# Designing a helical minibinder against YbaB

The target is the DNA-binding protein YbaB from Actinopolymorpha, possibly a single domain of it. Its site is largely helical and nonpolar, comprising a long N-terminal helix and a helical patch from later in the chain. All structures and binding effects described here come from computer prediction rather than measurement.

Target sequence: MSTDEYEKLLKAASSQLEAVQAATAKLGSIEGAGETADGRVRVRVISGAVRALEIDPRAMRMASEDLAAAVLEAIQLATDDANRKMAEIFEMVAPGAGASITGLGDPTKASESPDSIQASIDGIIESLQRGFREGL

Starting binder: SLSIQEVAKAKLKNLQERNQLIIAETKIAIKALKDDDDDDDDDDDDDDDKLKKMLSDIQDKLKEANKYLKKMIKSL

Modelled complex:
Amino acid sequence: MSTDEYEKLLKAASSQLEAVQAATAKLGSIEGAGETADGRVRVRVISGAVRALEIDPRAMRMASEDLAAAVLEAIQLATDDANRKMAEIFEMVAPGAGASITGLGDPTKASESPDSIQASIDGIIESLQRGFREGL
Amino acid sequence: SLSIQEVAKAKLKNLQERNQLIIAETKIAIKALKDDDDDDDDDDDDDDDKLKKMLSDIQDKLKEANKYLKKMIKSL
């Protein structure tokens, strides 16, 4: 392996360390928010769970079917917001991983859309293994 | 289907495993360079020492990154 290849691996390792340090600091504060019915129905999602539902008294004039739909939509919006924030954090650690997370565990996308840091590391591991064994 | 938290944990564990593979390969490479130094009392110790240092630095950074990945997994 050339000096350039080792320097690339060291740079990738340093970048990963910086990214996971920053991501760790941000991960503990993820909260998703969603609003429907012109702000009269508000939902907050923390750690994948609905933690708050606020219904303005003015929303109580809605037909019950419409209020229920507004609540369900607000939950979905809050969940999407939390997932978007989480994807942003994981993009710091492994570019492309955020798209995999928002794809909700689609293994086809994960296999076809490799993380650039992980793909670079895999390539260098294979080069390291090949060069080392061939030199022996 | 898996929750978002379970998918995130799996991705972080996969990254930890890939880091461990690199750590293991750097360990093997460092050992081979040390064994070569013992047998060959030749000339280019400076290059071997520089390479061993670079490999050790890579290993140390990935070990530290794995500590933070473990913290992220626990917070999910």

The binder has two helices. Its second helix lies along the target's N-terminal helix, from target Tyr6 to Thr24, while its first reaches target Gln16, Asn83 and Phe90. Every mutation is in the binder, and each variant is built on and compared with the best design so far, initially the starting binder.

1. The variant p.Gln5Leu/p.Met54Lys leaves predicted affinity about the same. Binder Gln5 only grazes the target, whereas leucine rests against target Asn83, Met86, Ala87 and Phe90. Lys54 trades methionine's packing on target Tyr6 and Glu7 for a salt bridge to Glu7. Gains and losses may cancel, and neither mutation is kept.

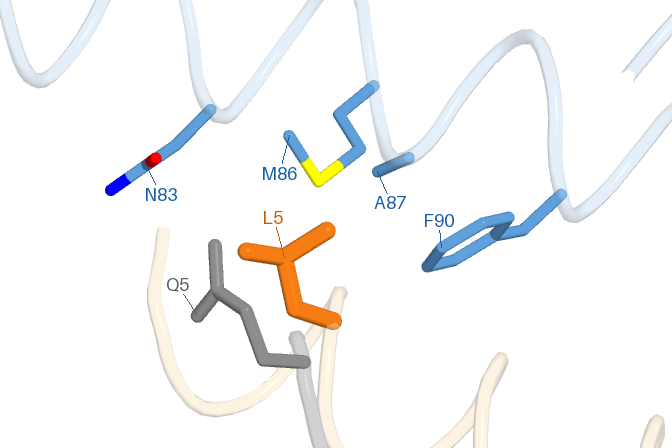
The p.Gln5Leu site with target Asn83, Met86, Ala87 and Phe90; in the close-ups, old side chains are gray, new ones orange and target residues blue. Dashes in these pictures mark polar contacts in a single prediction; the description keeps to bonds found in a majority of the models.

2. The pair p.Asp48Tyr/p.Leu51Met is predicted to be tolerated, without benefit. Neither aspartate nor tyrosine at binder position 48 makes lasting contact with the target. Met51 meets target Tyr6 just as leucine does, so the interface is much as before, and the starting binder stays.

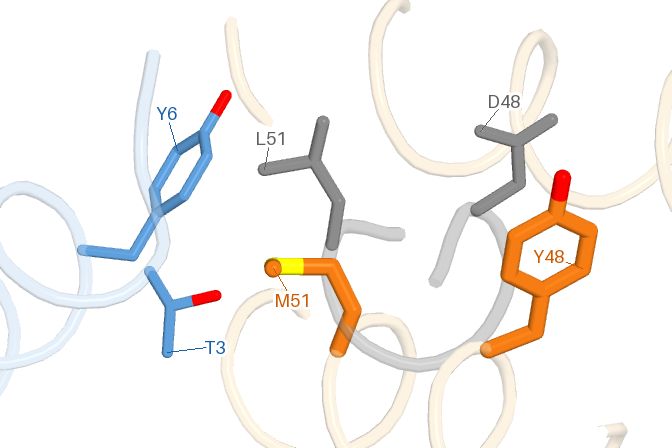
The mutations p.Leu51Met/p.Asp48Tyr with target Thr3 and Tyr6.

3. For p.Lys61Phe/p.Leu62Tyr, the predicted effect is neutral. Binder Phe61 covers the same target residues as lysine (Leu10, Ala13, Ser14 and Leu17), a reminder that lysine's long carbon chain is itself a packing surface. Tyr62 keeps target Ala13 and adds Gln16, but the binder shifts and its Met72 leaves target Phe90. The pair is not retained.

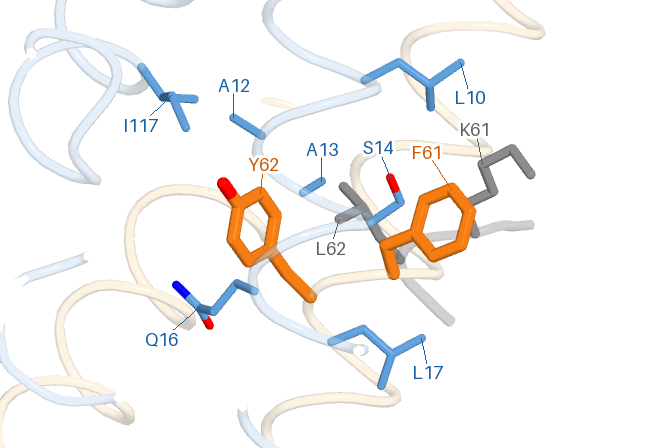
The mutations p.Lys61Phe/p.Leu62Tyr with target Leu10, Ala13, Ser14, Gln16 and Leu17.

4. With p.Leu21Lys/p.Glu64Lys, the design comes out level in the prediction, so nothing is carried forward. Binder position 21 has no stable partner before or after. Position 64 lies against target Leu17 as either glutamate or lysine, suggesting that this contact uses the carbon chain and is indifferent to charge.

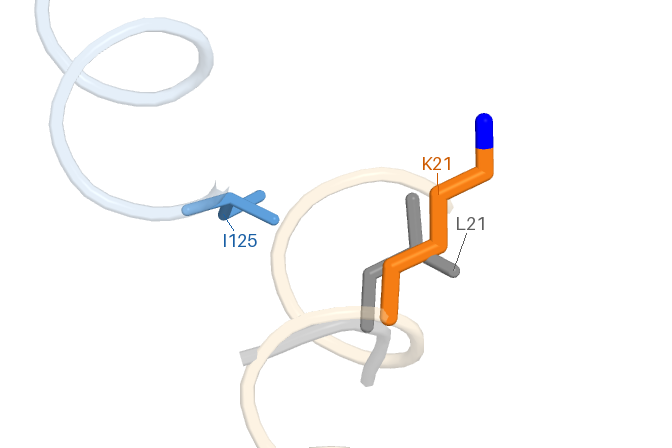
The p.Leu21Lys site with target Ile125.

5. The variant p.Gln5Glu/p.Arg18Gln is predicted to be harmless but no improvement. Binder position 5 gives up its faint contacts, while Gln18 reaches target Ile121, which arginine does not. The repositioned first helix also meets target Ser100, Ile101 and Ile125. These additions bring no net gain, and the starting binder remains.

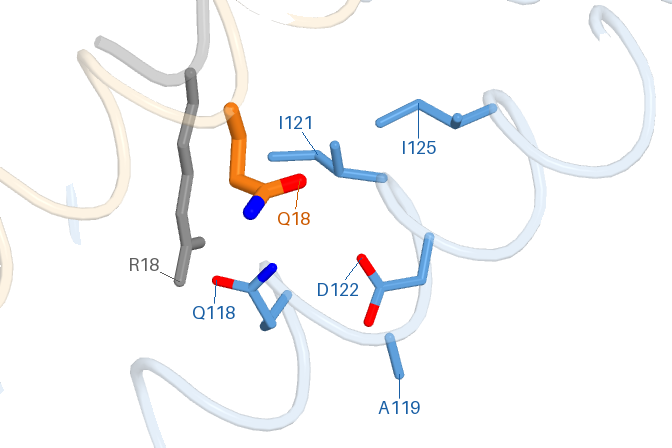
The p.Arg18Gln site with target Gln118, Ile121, Asp122 and Ile125.

6. Predicted affinity hardly moves with p.Ile4Met/p.Lys11Arg, which is set aside. Binder Ile4 rests on target Asn83, whereas methionine, in a shifted pose, only brushes Ala87 and Glu91. Arg11 replaces an unengaged lysine, forming a salt bridge with target Glu91 and touching Ala94. The new charge pair may merely offset the lost packing.

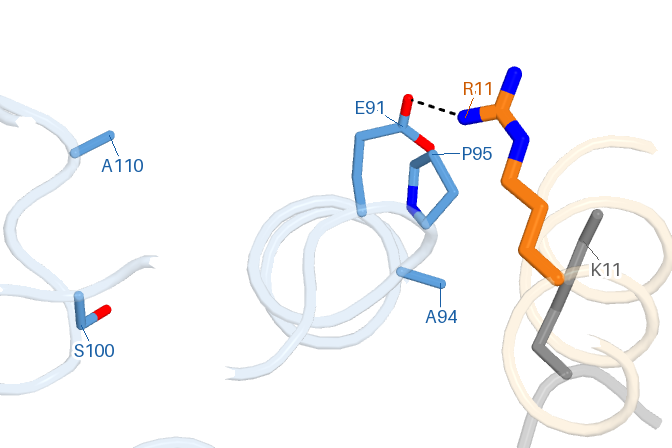
The p.Lys11Arg site with target Glu91, Ala94 and Pro95.

7. The combination p.Lys11Arg/p.Arg18Met makes no real difference in the prediction and is not kept. Both binder positions start without a steady partner. Arg11 now lies against target Gly96 and Ala97, and Met18 against target Leu128. Since the arginine's salt bridge does not recur, it seems an unreliable feature.

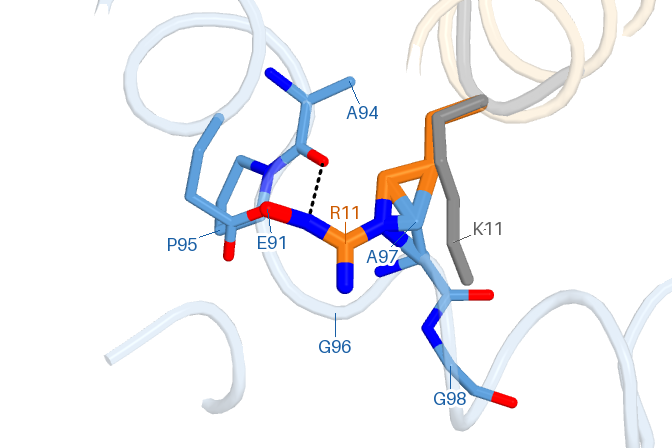
The p.Lys11Arg site with target Glu91, Gly96 and Ala97.

8. For p.Gln5Leu/p.Val7Leu, the predicted effect is negligible. Binder Leu5 again turns a glancing contact into packing on target Asn83, Met86 and Ala87, while position 7 stays clear of the target as valine or leucine. The contacts do not explain why the extra packing earns nothing. The starting binder stands.

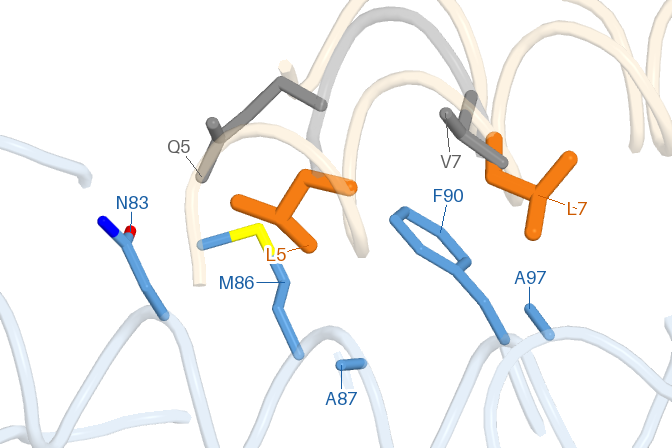
The mutations p.Gln5Leu/p.Val7Leu with target Asn83, Met86, Ala87 and Phe90.

9. The pair p.Leu62Tyr/p.Leu69Phe is predicted to be advantageous and becomes the best design so far. Binder Tyr62 adds target Gln16 to leucine's contact with Ala13. Leu69 touches only target Val20, whereas phenylalanine spans Gln16, Val20 and Val93, linking two target helices. As the pose adjusts, binder Leu15 loses target Gln16 and Met72 loses Val93. The broad rings plausibly fill this space better. Tyr62 brings no net gain in variant 3, which points toward Phe69, although neither is tested alone.

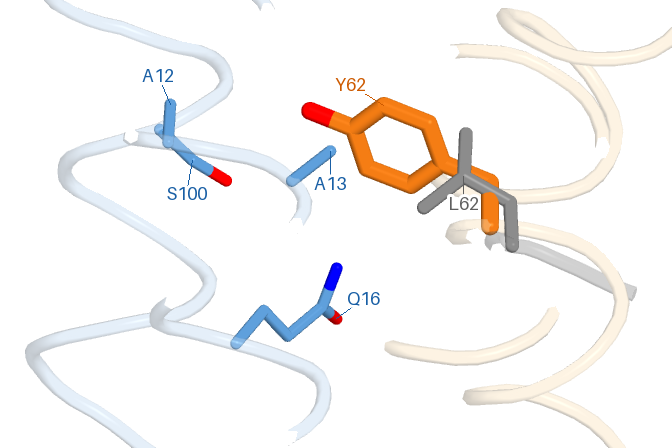
The p.Leu62Tyr site with target Ala12, Ala13 and Gln16.

10. With p.Ala8Phe/p.Phe69Lys, predicted affinity is far lower, and the variant is discarded. Binder Phe8 extends alanine's contact with target Phe90 to Met86 and Ile101, but Lys69 loses all the packing of the ring it replaces, and the binder sits in a different pose. A charge probably suits the surface at target Val20 and Val93 poorly, though crowding at position 8 could also contribute.

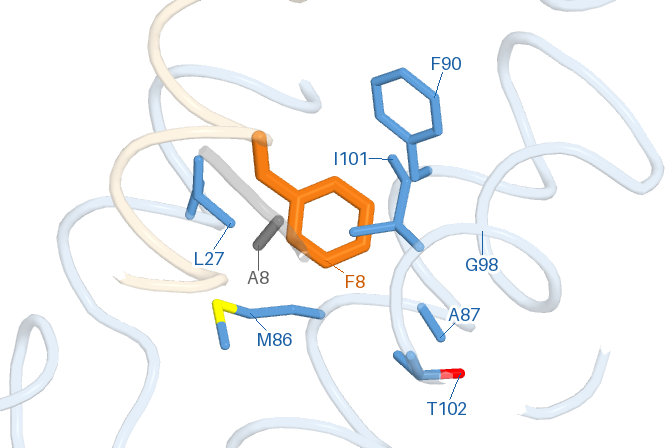
The p.Ala8Phe site with target Met86, Phe90 and Ile101.

11. The variant p.Tyr62Phe/p.Met72Phe comes out behind in the prediction and is dropped. Without its hydroxyl, binder residue 62 keeps target Ala13 but exchanges Gln16 for Leu9. Phe72 retains target Ala23 and Leu27 and gains Val93, yet loses Thr24 and Phe90. Flexible methionine may fit between these helices better than a rigid ring, but the two effects are not separated.

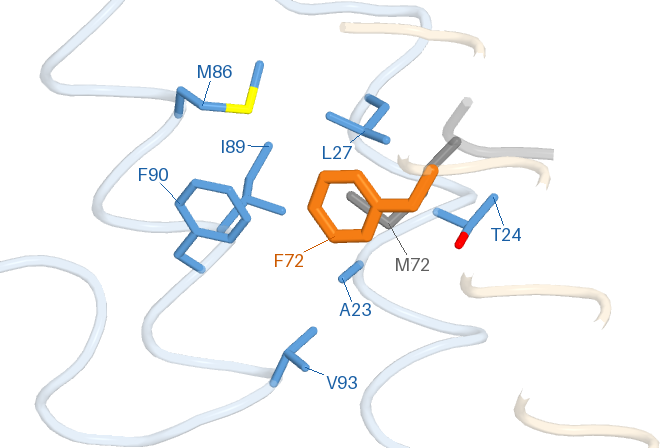
The p.Met72Phe site with target Ala23, Thr24, Leu27, Phe90 and Val93.

12. The mutations p.Leu21Gln/p.Tyr62Met are predicted to be tolerated, with no gain to carry forward. Binder Gln21 skims target Ile125, where leucine has no lasting contact. Met62 holds target Ala13 but releases Gln16, while binder Arg18 gains a salt bridge to target Asp122. Tyrosine at position 62 thus appears replaceable, at least in this combination.

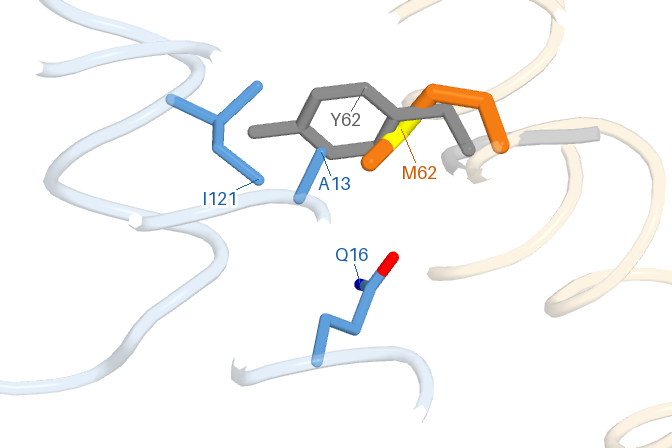
The p.Tyr62Met site with target Ala13, Gln16 and Ile121.

13. For p.Leu51Ala/p.Leu55Met, predicted affinity is essentially unchanged. In the best design so far, binder Leu51 has no steady contact, so alanine removes little. Leu55 just grazes target Leu128, whereas methionine settles against Ile121 and Ile125 in a shifted pose. Binder Asp57 gains a hydrogen bond to target Tyr6, but Lys61 loses target Ser14. Neither mutation is adopted.

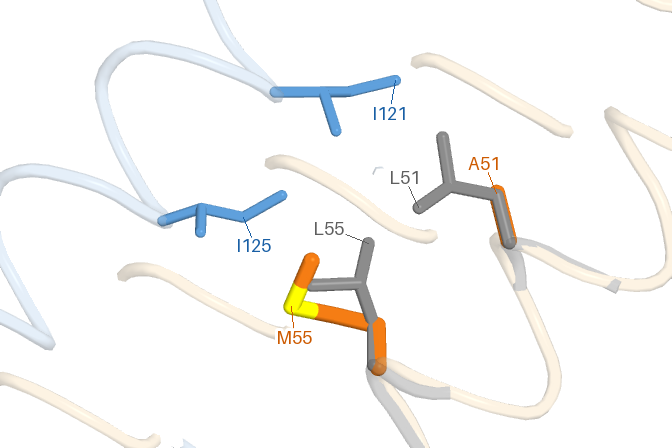
The mutations p.Leu55Met/p.Leu51Ala with target Ile121 and Ile125.

14. The pair p.Arg18Trp/p.Asn19Trp is predicted to be damaging and is not kept. Binder Arg18 rests on target Ile101, while tryptophan only brushes Ser127. Trp19 preserves asparagine's hydrogen bond to target Gln16 and adds packing on Gln16 and Val20. However, binder Phe69 loses those same two partners, and Ile4 loses target Asn83. The bulky indole may be displacing a useful neighbour.

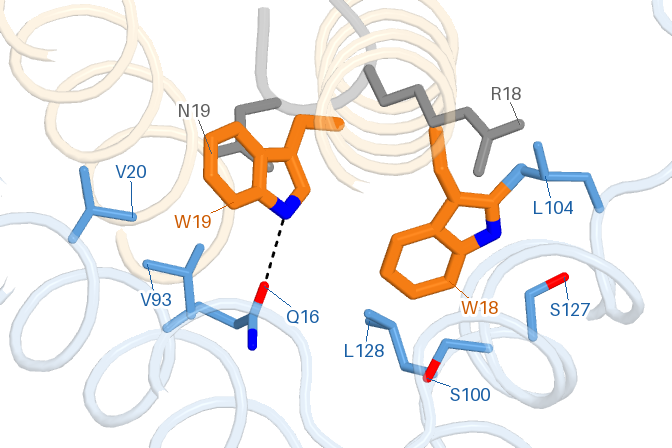
The mutations p.Arg18Trp/p.Asn19Trp with target Gln16, Val20 and Ser127.

15. The predicted effect of p.Met54Leu/p.Ala65Pro is strongly negative, and the variant is rejected. Beforehand, binder Met54 meets target Tyr6 and Ala65 meets target Leu17. Afterwards the binder cannot be placed reliably, so there are no new contacts to interpret. Proline lacks the backbone hydrogen that a helix needs, making it the likelier cause in the middle of the second helix.

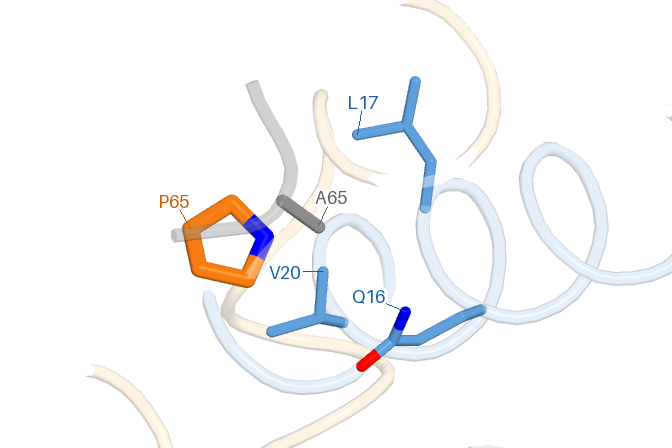
The p.Ala65Pro variant laid onto the earlier design's pose, with target Gln16, Leu17 and Val20.

16. With p.Met54Leu/p.Tyr68Glu, predicted affinity is lower, so the best design so far holds. Binder Leu54 moves from methionine's partner, target Tyr6, to Glu7, Leu10 and Lys11. Tyr68 covers target Leu17, Val20, Gln21 and Thr24 and makes a backbone hydrogen bond with Thr24; glutamate keeps none of this. Losing the ring is the probable cost. That Leu54 allows a defined pose here also supports blaming proline in variant 15.

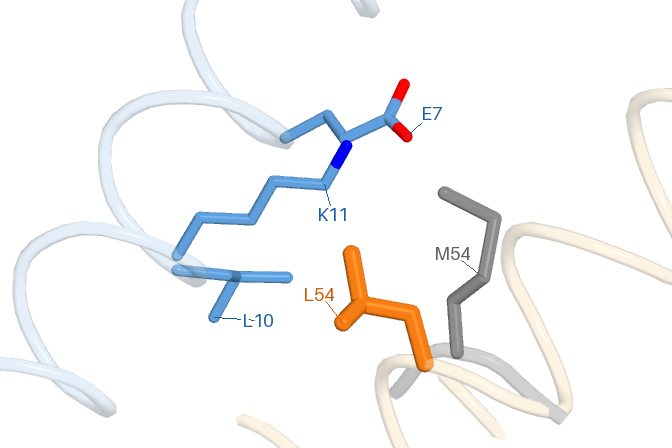
The p.Met54Leu site with target Glu7, Leu10 and Lys11.

17. The variant p.Val7Arg/p.Leu51Gln comes out ahead in the prediction and becomes the best design so far. Neither original side chain holds a steady contact. Binder Arg7 hydrogen-bonds to the backbone of target Ser100 and Gly105 and lies along Ile101, Gly103 and Pro107, while Gln51 touches target Tyr6. The shifted binder also brings Lys11 onto target Phe90 and Thr26 onto target Leu128. Arginine's reach and hydrogen-bond donors suit the exposed carbonyls of a loop, which may explain the gain, though Gln51 could share the credit.

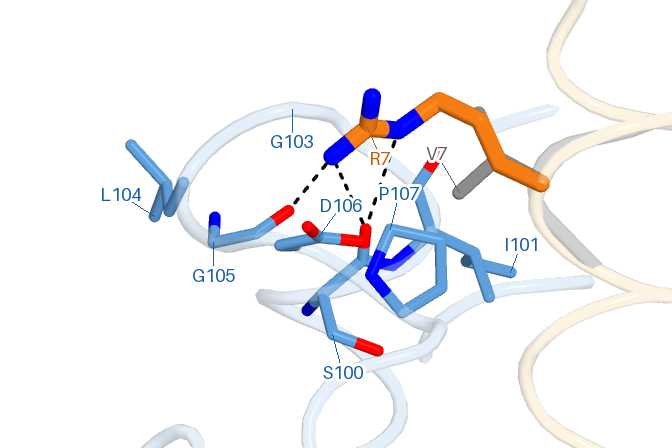
The p.Val7Arg site with target Ser100, Ile101, Gly103, Gly105 and Pro107.

18. The pair p.Ile4Pro/p.Asp47Glu is predicted to be harmful and is discarded. Binder Ile4 now sits against target Asn83, Met86 and Ile101; proline loses them all, and Arg7 also loses target Ile101. Glu47 barely reaches target Thr3, where aspartate has no stable contact. Looser packing at the start of the first helix is a plausible cause.

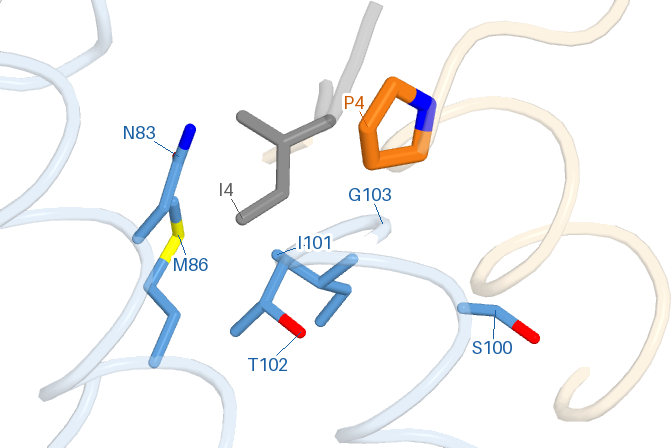
The p.Ile4Pro site with target Asn83, Met86 and Ile101.

19. For p.Ile4Pro/p.Lys11Ile, the prediction is about even, and neither mutation is kept. Of isoleucine's partners, binder Pro4 retains only target Asn83, but Ala8 picks up target Met86. Ile11 keeps lysine's contacts with target Phe90, Ala97, Ile101 and Pro107 and adds Ser100, while other binder residues lose target Ile121, Ile124 and Leu128. Proline's cost near the helix start thus seems to depend on context, and Ile11 may compensate.

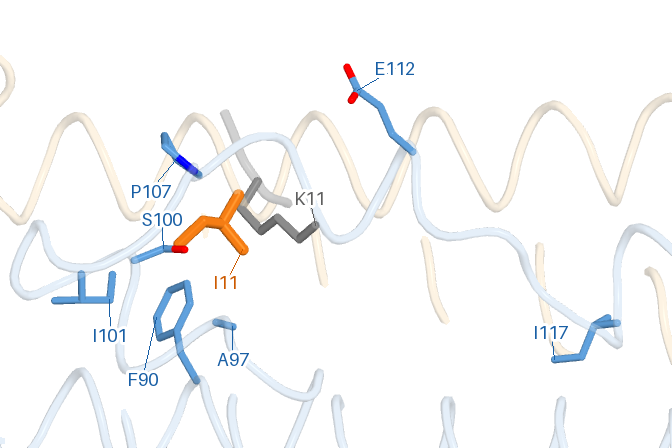
The p.Lys11Ile site with target Phe90, Ala97, Ser100, Ile101 and Pro107.

The best design overall is variant 17, carrying p.Val7Arg/p.Leu51Gln/p.Leu62Tyr/p.Leu69Phe. Its predicted affinity is far higher than that of the starting binder, and its interface is modelled with confidence.

Final binder: SLSIQERAKAKLKNLQERNQLIIAETKIAIKALKDDDDDDDDDDDDDDDKQKKMLSDIQDKYKEANKYFKKMIKSL

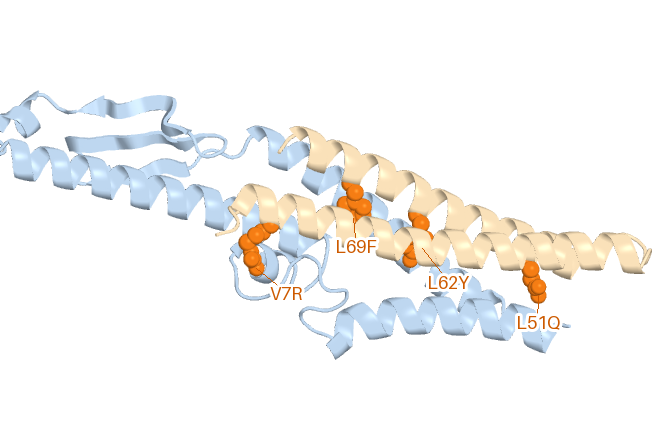
The whole final complex, with the target pale blue, the binder pale orange and the side chains that differ from the start as orange spheres.

What does this target want from a binder? Because the mutations come in pairs, lessons about single positions are inferences. The predictions favor an unbroken second helix along the target's N-terminal helix, with aromatic rings at binder position 68, over target Leu17 to Thr24, and at position 69, between target Gln16, Val20 and Val93. They also favor flexible methionine at position 72, near target Leu27 and Phe90. Position 62 accepts tyrosine or methionine against target Ala13, and positions 51, 61 and 64 appear permissive.

On the binder's first helix, the predictions favor arginine at position 7 to engage the target backbone at Ser100 and Gly105. Isoleucine at position 4 and a side chain with ample nonpolar surface at position 11 suit the patch around target Met86, Phe90 and Ile101. The predictions disfavor proline in the middle of the second helix, charged replacements for the rings at 68 and 69, and paired tryptophans at 18 and 19. Extra contacts or salt bridges alone are no guarantee of higher predicted affinity.